Target, the gammaproteobacterial UPF0102 protein ENJ87_04300: MKATHLQQGEDAEAACCRYLKSRGLRLVSRNFSSRFGEIDIIMLDKKTLVFVEVRFRSNPYFGGALESITPSKQAKLRRTAEYYLQKNRQHEIARFDVVSVSKNTQTTMRKQPYTFDWISNAF

Starting nanobody, numbered sequentially along its chain: QVQLQESGGGLVQAGDSLRLSCAASGRTSIINTYGWFRQAPGKEREFVAGIWWASGITHYADFVKGRFTISRDNVKNTVYLQMNSLKPEDTAVYYCAAARLIVLRGNLGGADYWGQGTQVTVSS

A model of the two together, with the target as the first chain:
Amino acid sequence: MKATHLQQGEDAEAACCRYLKSRGLRLVSRNFSSRFGEIDIIMLDKKTLVFVEVRFRSNPYFGGALESITPSKQAKLRRTAEYYLQKNRQHEIARFDVVSVSKNTQTTMRKQPYTFDWISNAF
Amino acid sequence: QVQLQESGGGLVQAGDSLRLSCAASGRTSIINTYGWFRQAPGKEREFVAGIWWASGITHYADFVKGRFTISRDNVKNTVYLQMNSLKPEDTAVYYCAAARLIVLRGNLGGADYWGQGTQVTVSS
């Protein structure tokens, strides 16, 4: 069975979660959904709740500047995050992070199938 | 860089109303929380009101007791503080604050951007 685009995104999200755990964050929830939108990963960095958007890039070097999250998508993420916070009042401070996940294309990185570009406080 | 410019302060009598404005400019797309703080002479700066920009959900200090209302205008990128039933103890410099984080109440005291403040004086 070959991987699909959906499966590649799910693999990247799982890899991102493991990466962030290795950097000291704790997992709170994955794939949180609301009528306003969806959050890929919710982590905890000490007292700060971290809403993480995962981006998979099969070709991170092609065509100049990296793709950014659109204003429309940012608005949905913000509405969804605030909805989560209203339902989870124990959290009083939160941020948005973006993690771009790329496959390693060099044989010297075969034990690490992905590279990560982690942007804290992205928006 | 985000700049915050307050306006609307002044001298009023007890019982009067006053509306403060805070115009935000620059990279405002990175701001998730706005709010108002105040500082009376010889006292520490204290939280007054906060608003989450995306939803417009508001939070107030207990001493406000329904007298003040924070609101926003998405088109003008402006935050307001409507102050009703003013008392002499409301005399202070009022500061607009903005944070990149989504924060509640006192946590906004660590905000990333601050205005220069506007004086509100309430006489007996």
């Amino acid at each position: 069975m070959k991987a699909t685009h959906l499966q590649q995104g799910e693999d990247a999200e799982a890899a991102c979660c493991r990466y962030l755990k290795s950097r000291g964050l704790r997992l709170v929830s994955r794939n949180f959904s609301s009528r306003f939108g969806e959050i890929d990963i919710i982590m905890l960095d000490k007292k700060t709740l971290v809403f993480v958007e995962v981006r998979f890039r099969s070709n991170p070097y092609f065509g100049g500047a990296l793709e950014s999250i659109t204003p429309s998508k940012q608005a949905k993420l913000r509405r969804t995050a605030e909805y989560y916070l209203q339902k989870n009042r124990q959290h009083e401070i939160a941020r948005f992070d973006v993690v771009s996940v790329s496959k390693n294309t060099q044989t010297t990185m075969r034990k690490q199938p992905y590279t990560f570009d982690w942007i804290s406080n992205a928006f | 860089q985000v700049q915050l410019q307050e306006s609307g302060g002044g001298l009023v009598q007890a019982g009067d109303s006053l509306r403060l404005s805070c115009a935000a400019s620059g990279r405002t797309s990175i701001i998730n929380t706005y709010g108002w703080f105040r500082q009376a002479p010889g006292k520490e700066r204290e939280f007054v009101a906060g608003i989450w920009w995306a939803s417009g959900i508001t939070h107030y200090a207990d001493f406000v007791k329904g007298r003040f209302t924070i609101s926003r205008d998405n088109v003008k990128n402006t935050v307001y503080l409507q102050m009703n039933s003013l008392k002499p103890e409301d005399t202070a410099v009022y500061y607009c604050a903005a944070a990149r984080l989504i924060v509640l109440r006192g946590n906004l005291g660590g905000a990333d951007y601050w205005g220069q403040g506007t004086q509100v004086t309430v006489s007996s």

The target site spans a helical face (R78 to Q86), a loop (N88 to E92), a strand (I93 to F96) and the end of the chain (S120 to F123). Initially, the nanobody's CDR1 and CDR2 meet the helical face, while CDR3 runs along the loop and strand. All structures and effects on binding are computed predictions, not measurements. Each variant is compared with the parent sequence, the best design up to that point.

## L104I

Binder L104, in CDR3, rests against target E92 and shares a backbone hydrogen bond with it. With isoleucine, computed binding is essentially unchanged. Both interactions persist, suggesting that the branching of this side chain matters little.

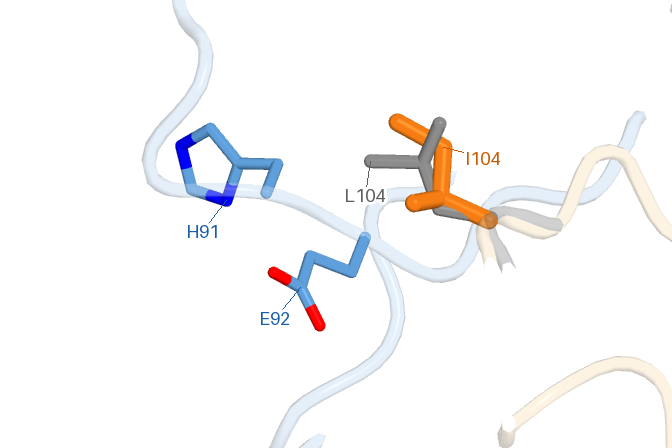
L104I beside target H91 and E92, with the old side chain gray, the new one orange and target residues blue. The close-ups each come from a single predicted structure, whose polar contacts are dashed; only those that persist from model to model count as bonds in the text.

## N32D

In CDR1, N32 hydrogen-bonds to target R78. Aspartate here is expected to hurt severely. The model can no longer place the nanobody reliably, although an acid beside arginine might seem attractive. Asparagine can donate hydrogen bonds and aspartate cannot, so the position may need a donor or tolerate charge poorly.

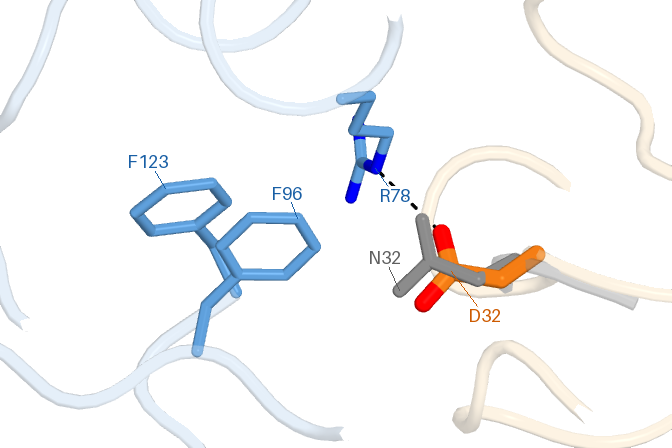
N32D with target R78, F96 and F123.

## A54I

A54 of CDR2 lies against R78 and R79 on the target helix. Computed binding goes down when it becomes isoleucine. The same arginines remain in contact, so the contacts offer no clear explanation; a branched side chain may be too bulky this close to the helix.

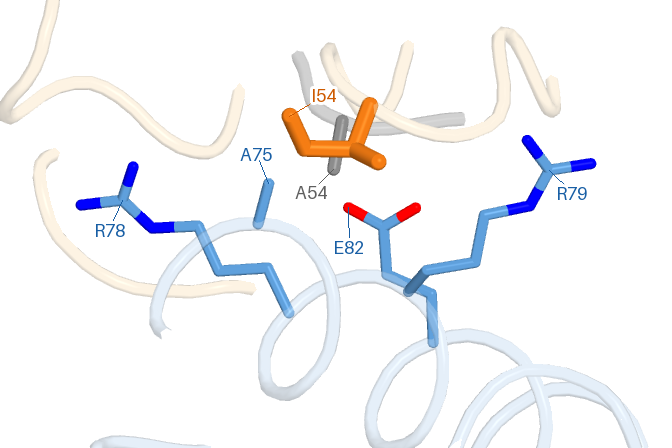
A54I with target A75, R78, R79 and E82.

## L101T

CDR3 residue L101 covers target strand residues I93, A94 and R95. The substitution to threonine is expected to help, and this variant becomes the parent sequence. T101 touches I93 and A94 but no longer R95, and no new bond accounts for the gain. Its smaller, polar side chain may suit the charged surroundings, and β-branching may favor an extended backbone alongside the strand.

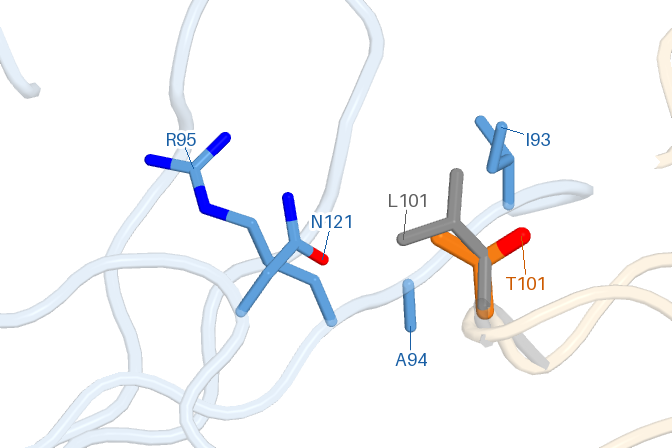
L101T with target I93, A94, R95 and N121.

## L104R

L104 contacts target E92 and pairs with its backbone. Arginine makes computed binding go up, so the parent sequence now carries L101T+L104R. R104 retains the E92 interactions and adds hydrogen bonds to the backbone of target L85 and H91. Its long, donor-rich side chain reaches carbonyls that neither leucine nor isoleucine can bond with, which probably outweighs the nearby positive charge of target R89.

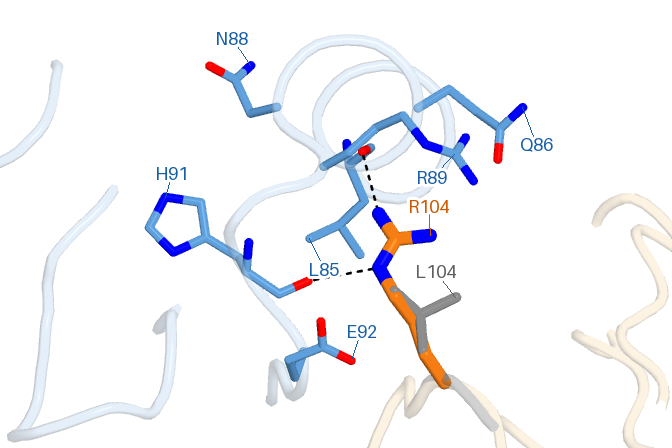
L104R with target L85, Q86, N88, R89, H91 and E92.

## V103T

V103, in CDR3, leans on target I93. Threonine leaves computed binding about level, and the substitution is not retained. T103 makes the same contact, so the shared β-branched shape may matter more than strict hydrophobicity.

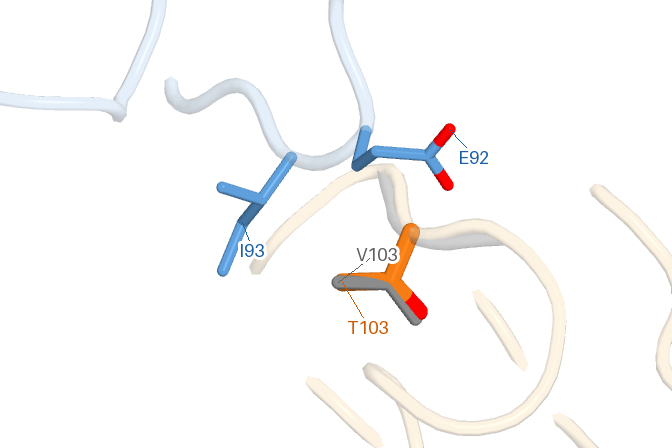
V103T with target E92 and I93.

## S29F

S29 in CDR1 hydrogen-bonds to target R78 through its backbone. Phenylalanine is expected neither to help nor to hurt. That bond survives, presumably because it needs no particular side chain. Elsewhere, binder R100 loses its hydrogen bond to the backbone of target N121, at no evident net cost.

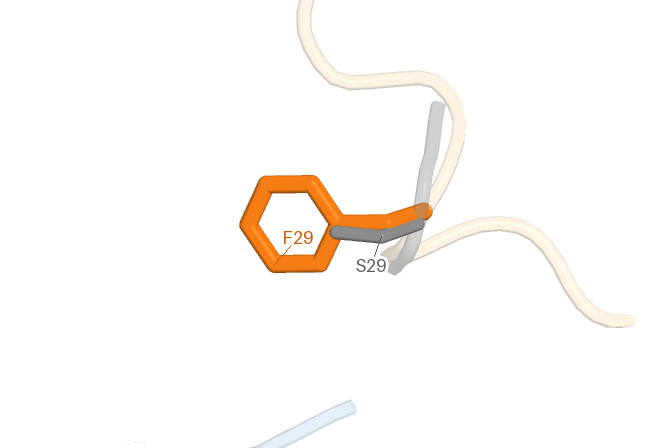
S29F, with no target residue close enough to be drawn.

## Y34M

Y34 of CDR1 has no persistent contact with the target. Computed binding holds steady with methionine. M34 also stays off the interface, and a new backbone hydrogen bond from binder A54 to target E82 brings no apparent advantage.

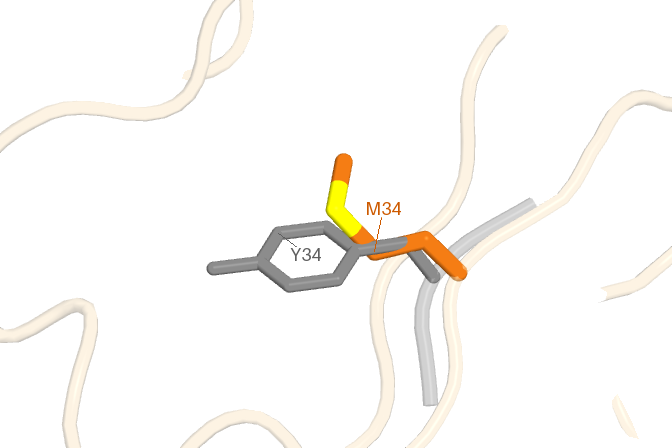
Y34M, with no target residue near enough to show.

## G110N

G110 lies in CDR3 without consistently touching the target. Asparagine has no appreciable effect on computed binding. It finds no partner either, and the loop seems not to require glycine's flexibility here.

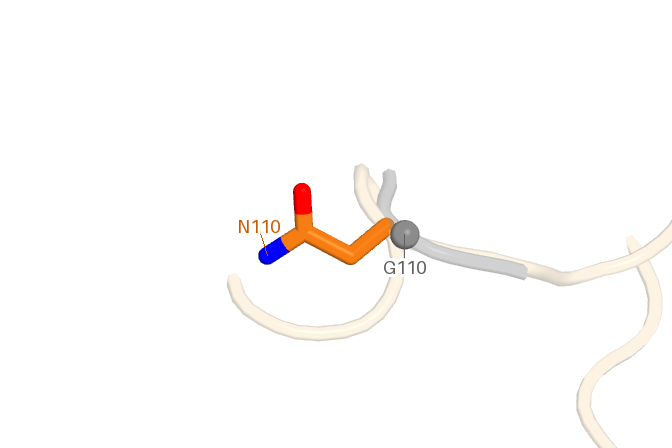
G110N, with no target residue within drawing range.

## I102L

I102 of CDR3 nestles against target L85 and F96, and its backbone pairs with that of A94. For leucine, computed binding is comparable, and the parent sequence stands. L102 keeps these interactions and also touches E82. Binder R104 gains a hydrogen bond to target Q86, while R100 loses its bond to N121. Either aliphatic isomer apparently fits this hydrophobic patch.

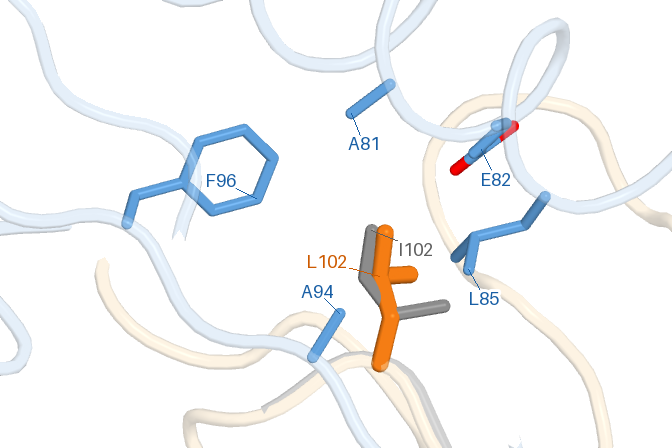
I102L with target A81, E82, L85, A94 and F96.

## S29N

The backbone of binder S29 bonds to target R78. Changing the residue to asparagine makes little difference to computed binding. As with phenylalanine, the bond remains, reinforcing the inference that this position works through its main chain.

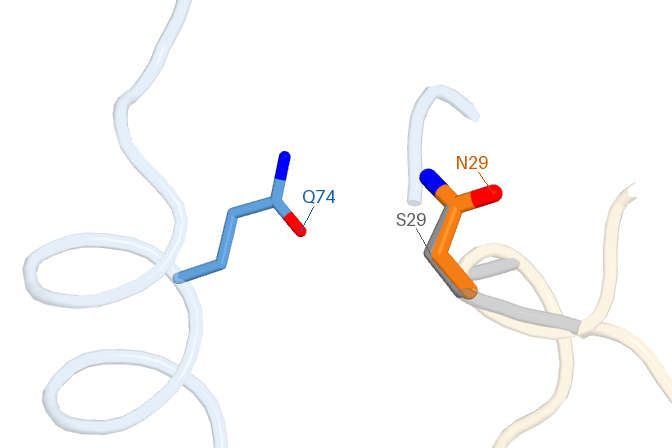
S29N with target Q74.

## W52H

W52 in CDR2 spreads across E82, L85 and Q86 of the target helix. With histidine, computed binding goes down sharply. No dependable arrangement of the complex emerges, so new contacts cannot be assigned. The smaller, more polar ring probably cannot replace the broad indole surface over L85 and its neighbors.

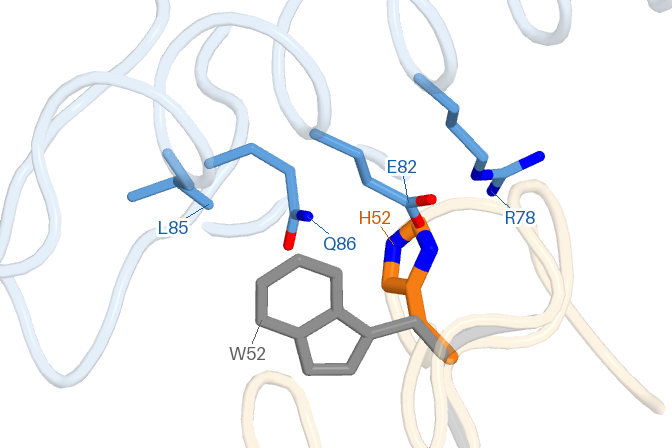
W52H, laid onto the earlier design's pose, with target R78, E82, L85 and Q86.

## I57H

I57, also in CDR2, touches target Q86. Histidine is expected to have a neutral effect. H57 maintains the contact, and the backbone bond from binder A54 to target E82 appears again without clear benefit. Glutamine's polar surface seems to accept either kind of neighbor.

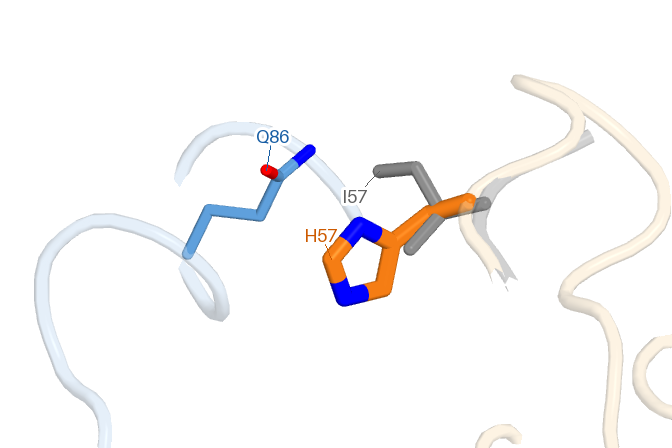
I57H with target Q86.

## I102F

Binder I102 sits on target L85 and F96, with a backbone bond to A94. Phenylalanine is expected to hurt. F102 preserves those interactions and extends to R78, A81, E82 and the rest of A94, so wider contact is not necessarily better. The ring may crowd a space that accommodates isoleucine or leucine. Binder R100 loses its bond to target N121, but that also happens in neutral variants and is unlikely to be the sole cause.

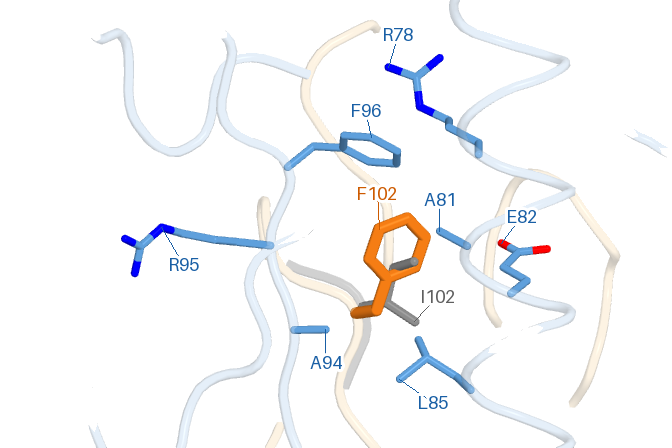
I102F with target R78, A81, E82, L85, A94, R95 and F96.

## I31L

I31 in CDR1 makes no lasting target contact. Computed binding stays much the same with leucine, and the substitution is not carried forward. L31 likewise remains clear of the target, as is plausible for such a conservative exchange.

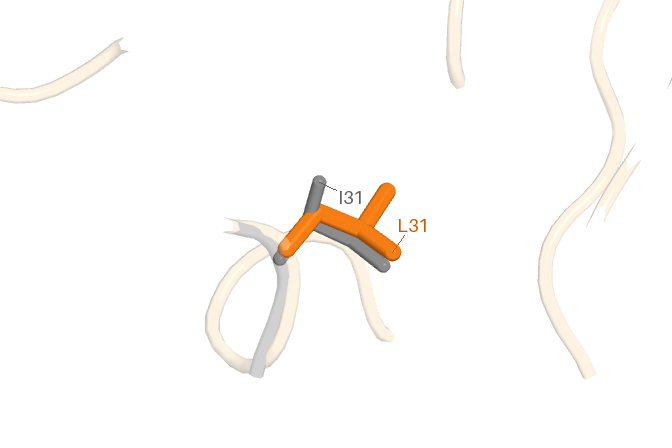
I31L, with no target residue close enough to appear.

## Final design

The best design, L101T+L104R, has this sequence: QVQLQESGGGLVQAGDSLRLSCAASGRTSIINTYGWFRQAPGKEREFVAGIWWASGITHYADFVKGRFTISRDNVKNTVYLQMNSLKPEDTAVYYCAAARTIVRRGNLGGADYWGQGTQVTVSS

Its computed binding is far above that of the starting nanobody, and its interface is predicted with confidence. In this model, binder N32 also hydrogen-bonds to the backbone of target F123. T101 touches R95 here, so the earlier loss of that contact is unlikely to explain threonine's benefit.

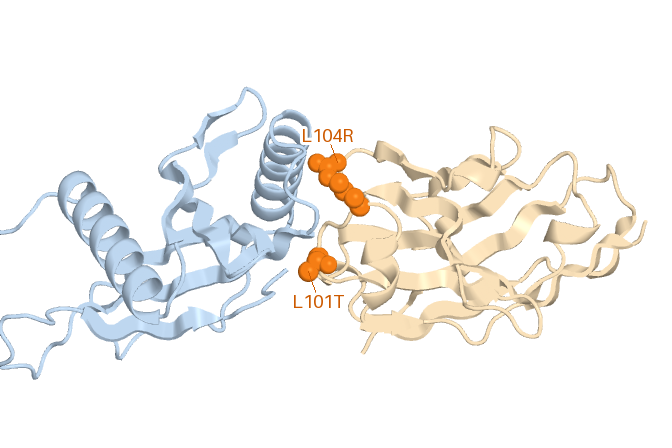
The final complex, with the target pale blue, the binder pale orange and the side chains that differ from the start as orange spheres.

## What the target favors

Along the target's loop and strand, the predictions favor a CDR3 that pairs its backbone with E92 and A94 through binder positions 104 and 102. Threonine is preferred to leucine at 101, a mid-sized aliphatic residue at 102 covers target L85 and F96, and arginine at 104 reaches the backbone of L85 and H91. Against the helix, they favor tryptophan at 52, a small residue at 54 and neutral asparagine at 32 beside target R78. Binder S55 and N107 hydrogen-bond to target E82 and E92, respectively, but remain untested.

Positions 29, 31, 34, 57, 103 and 110 tolerate the substitutions tried, without predicted gain. The changes to avoid are aspartate at 32 and histidine at 52 above all, followed by added bulk such as isoleucine at 54 or phenylalanine at 102.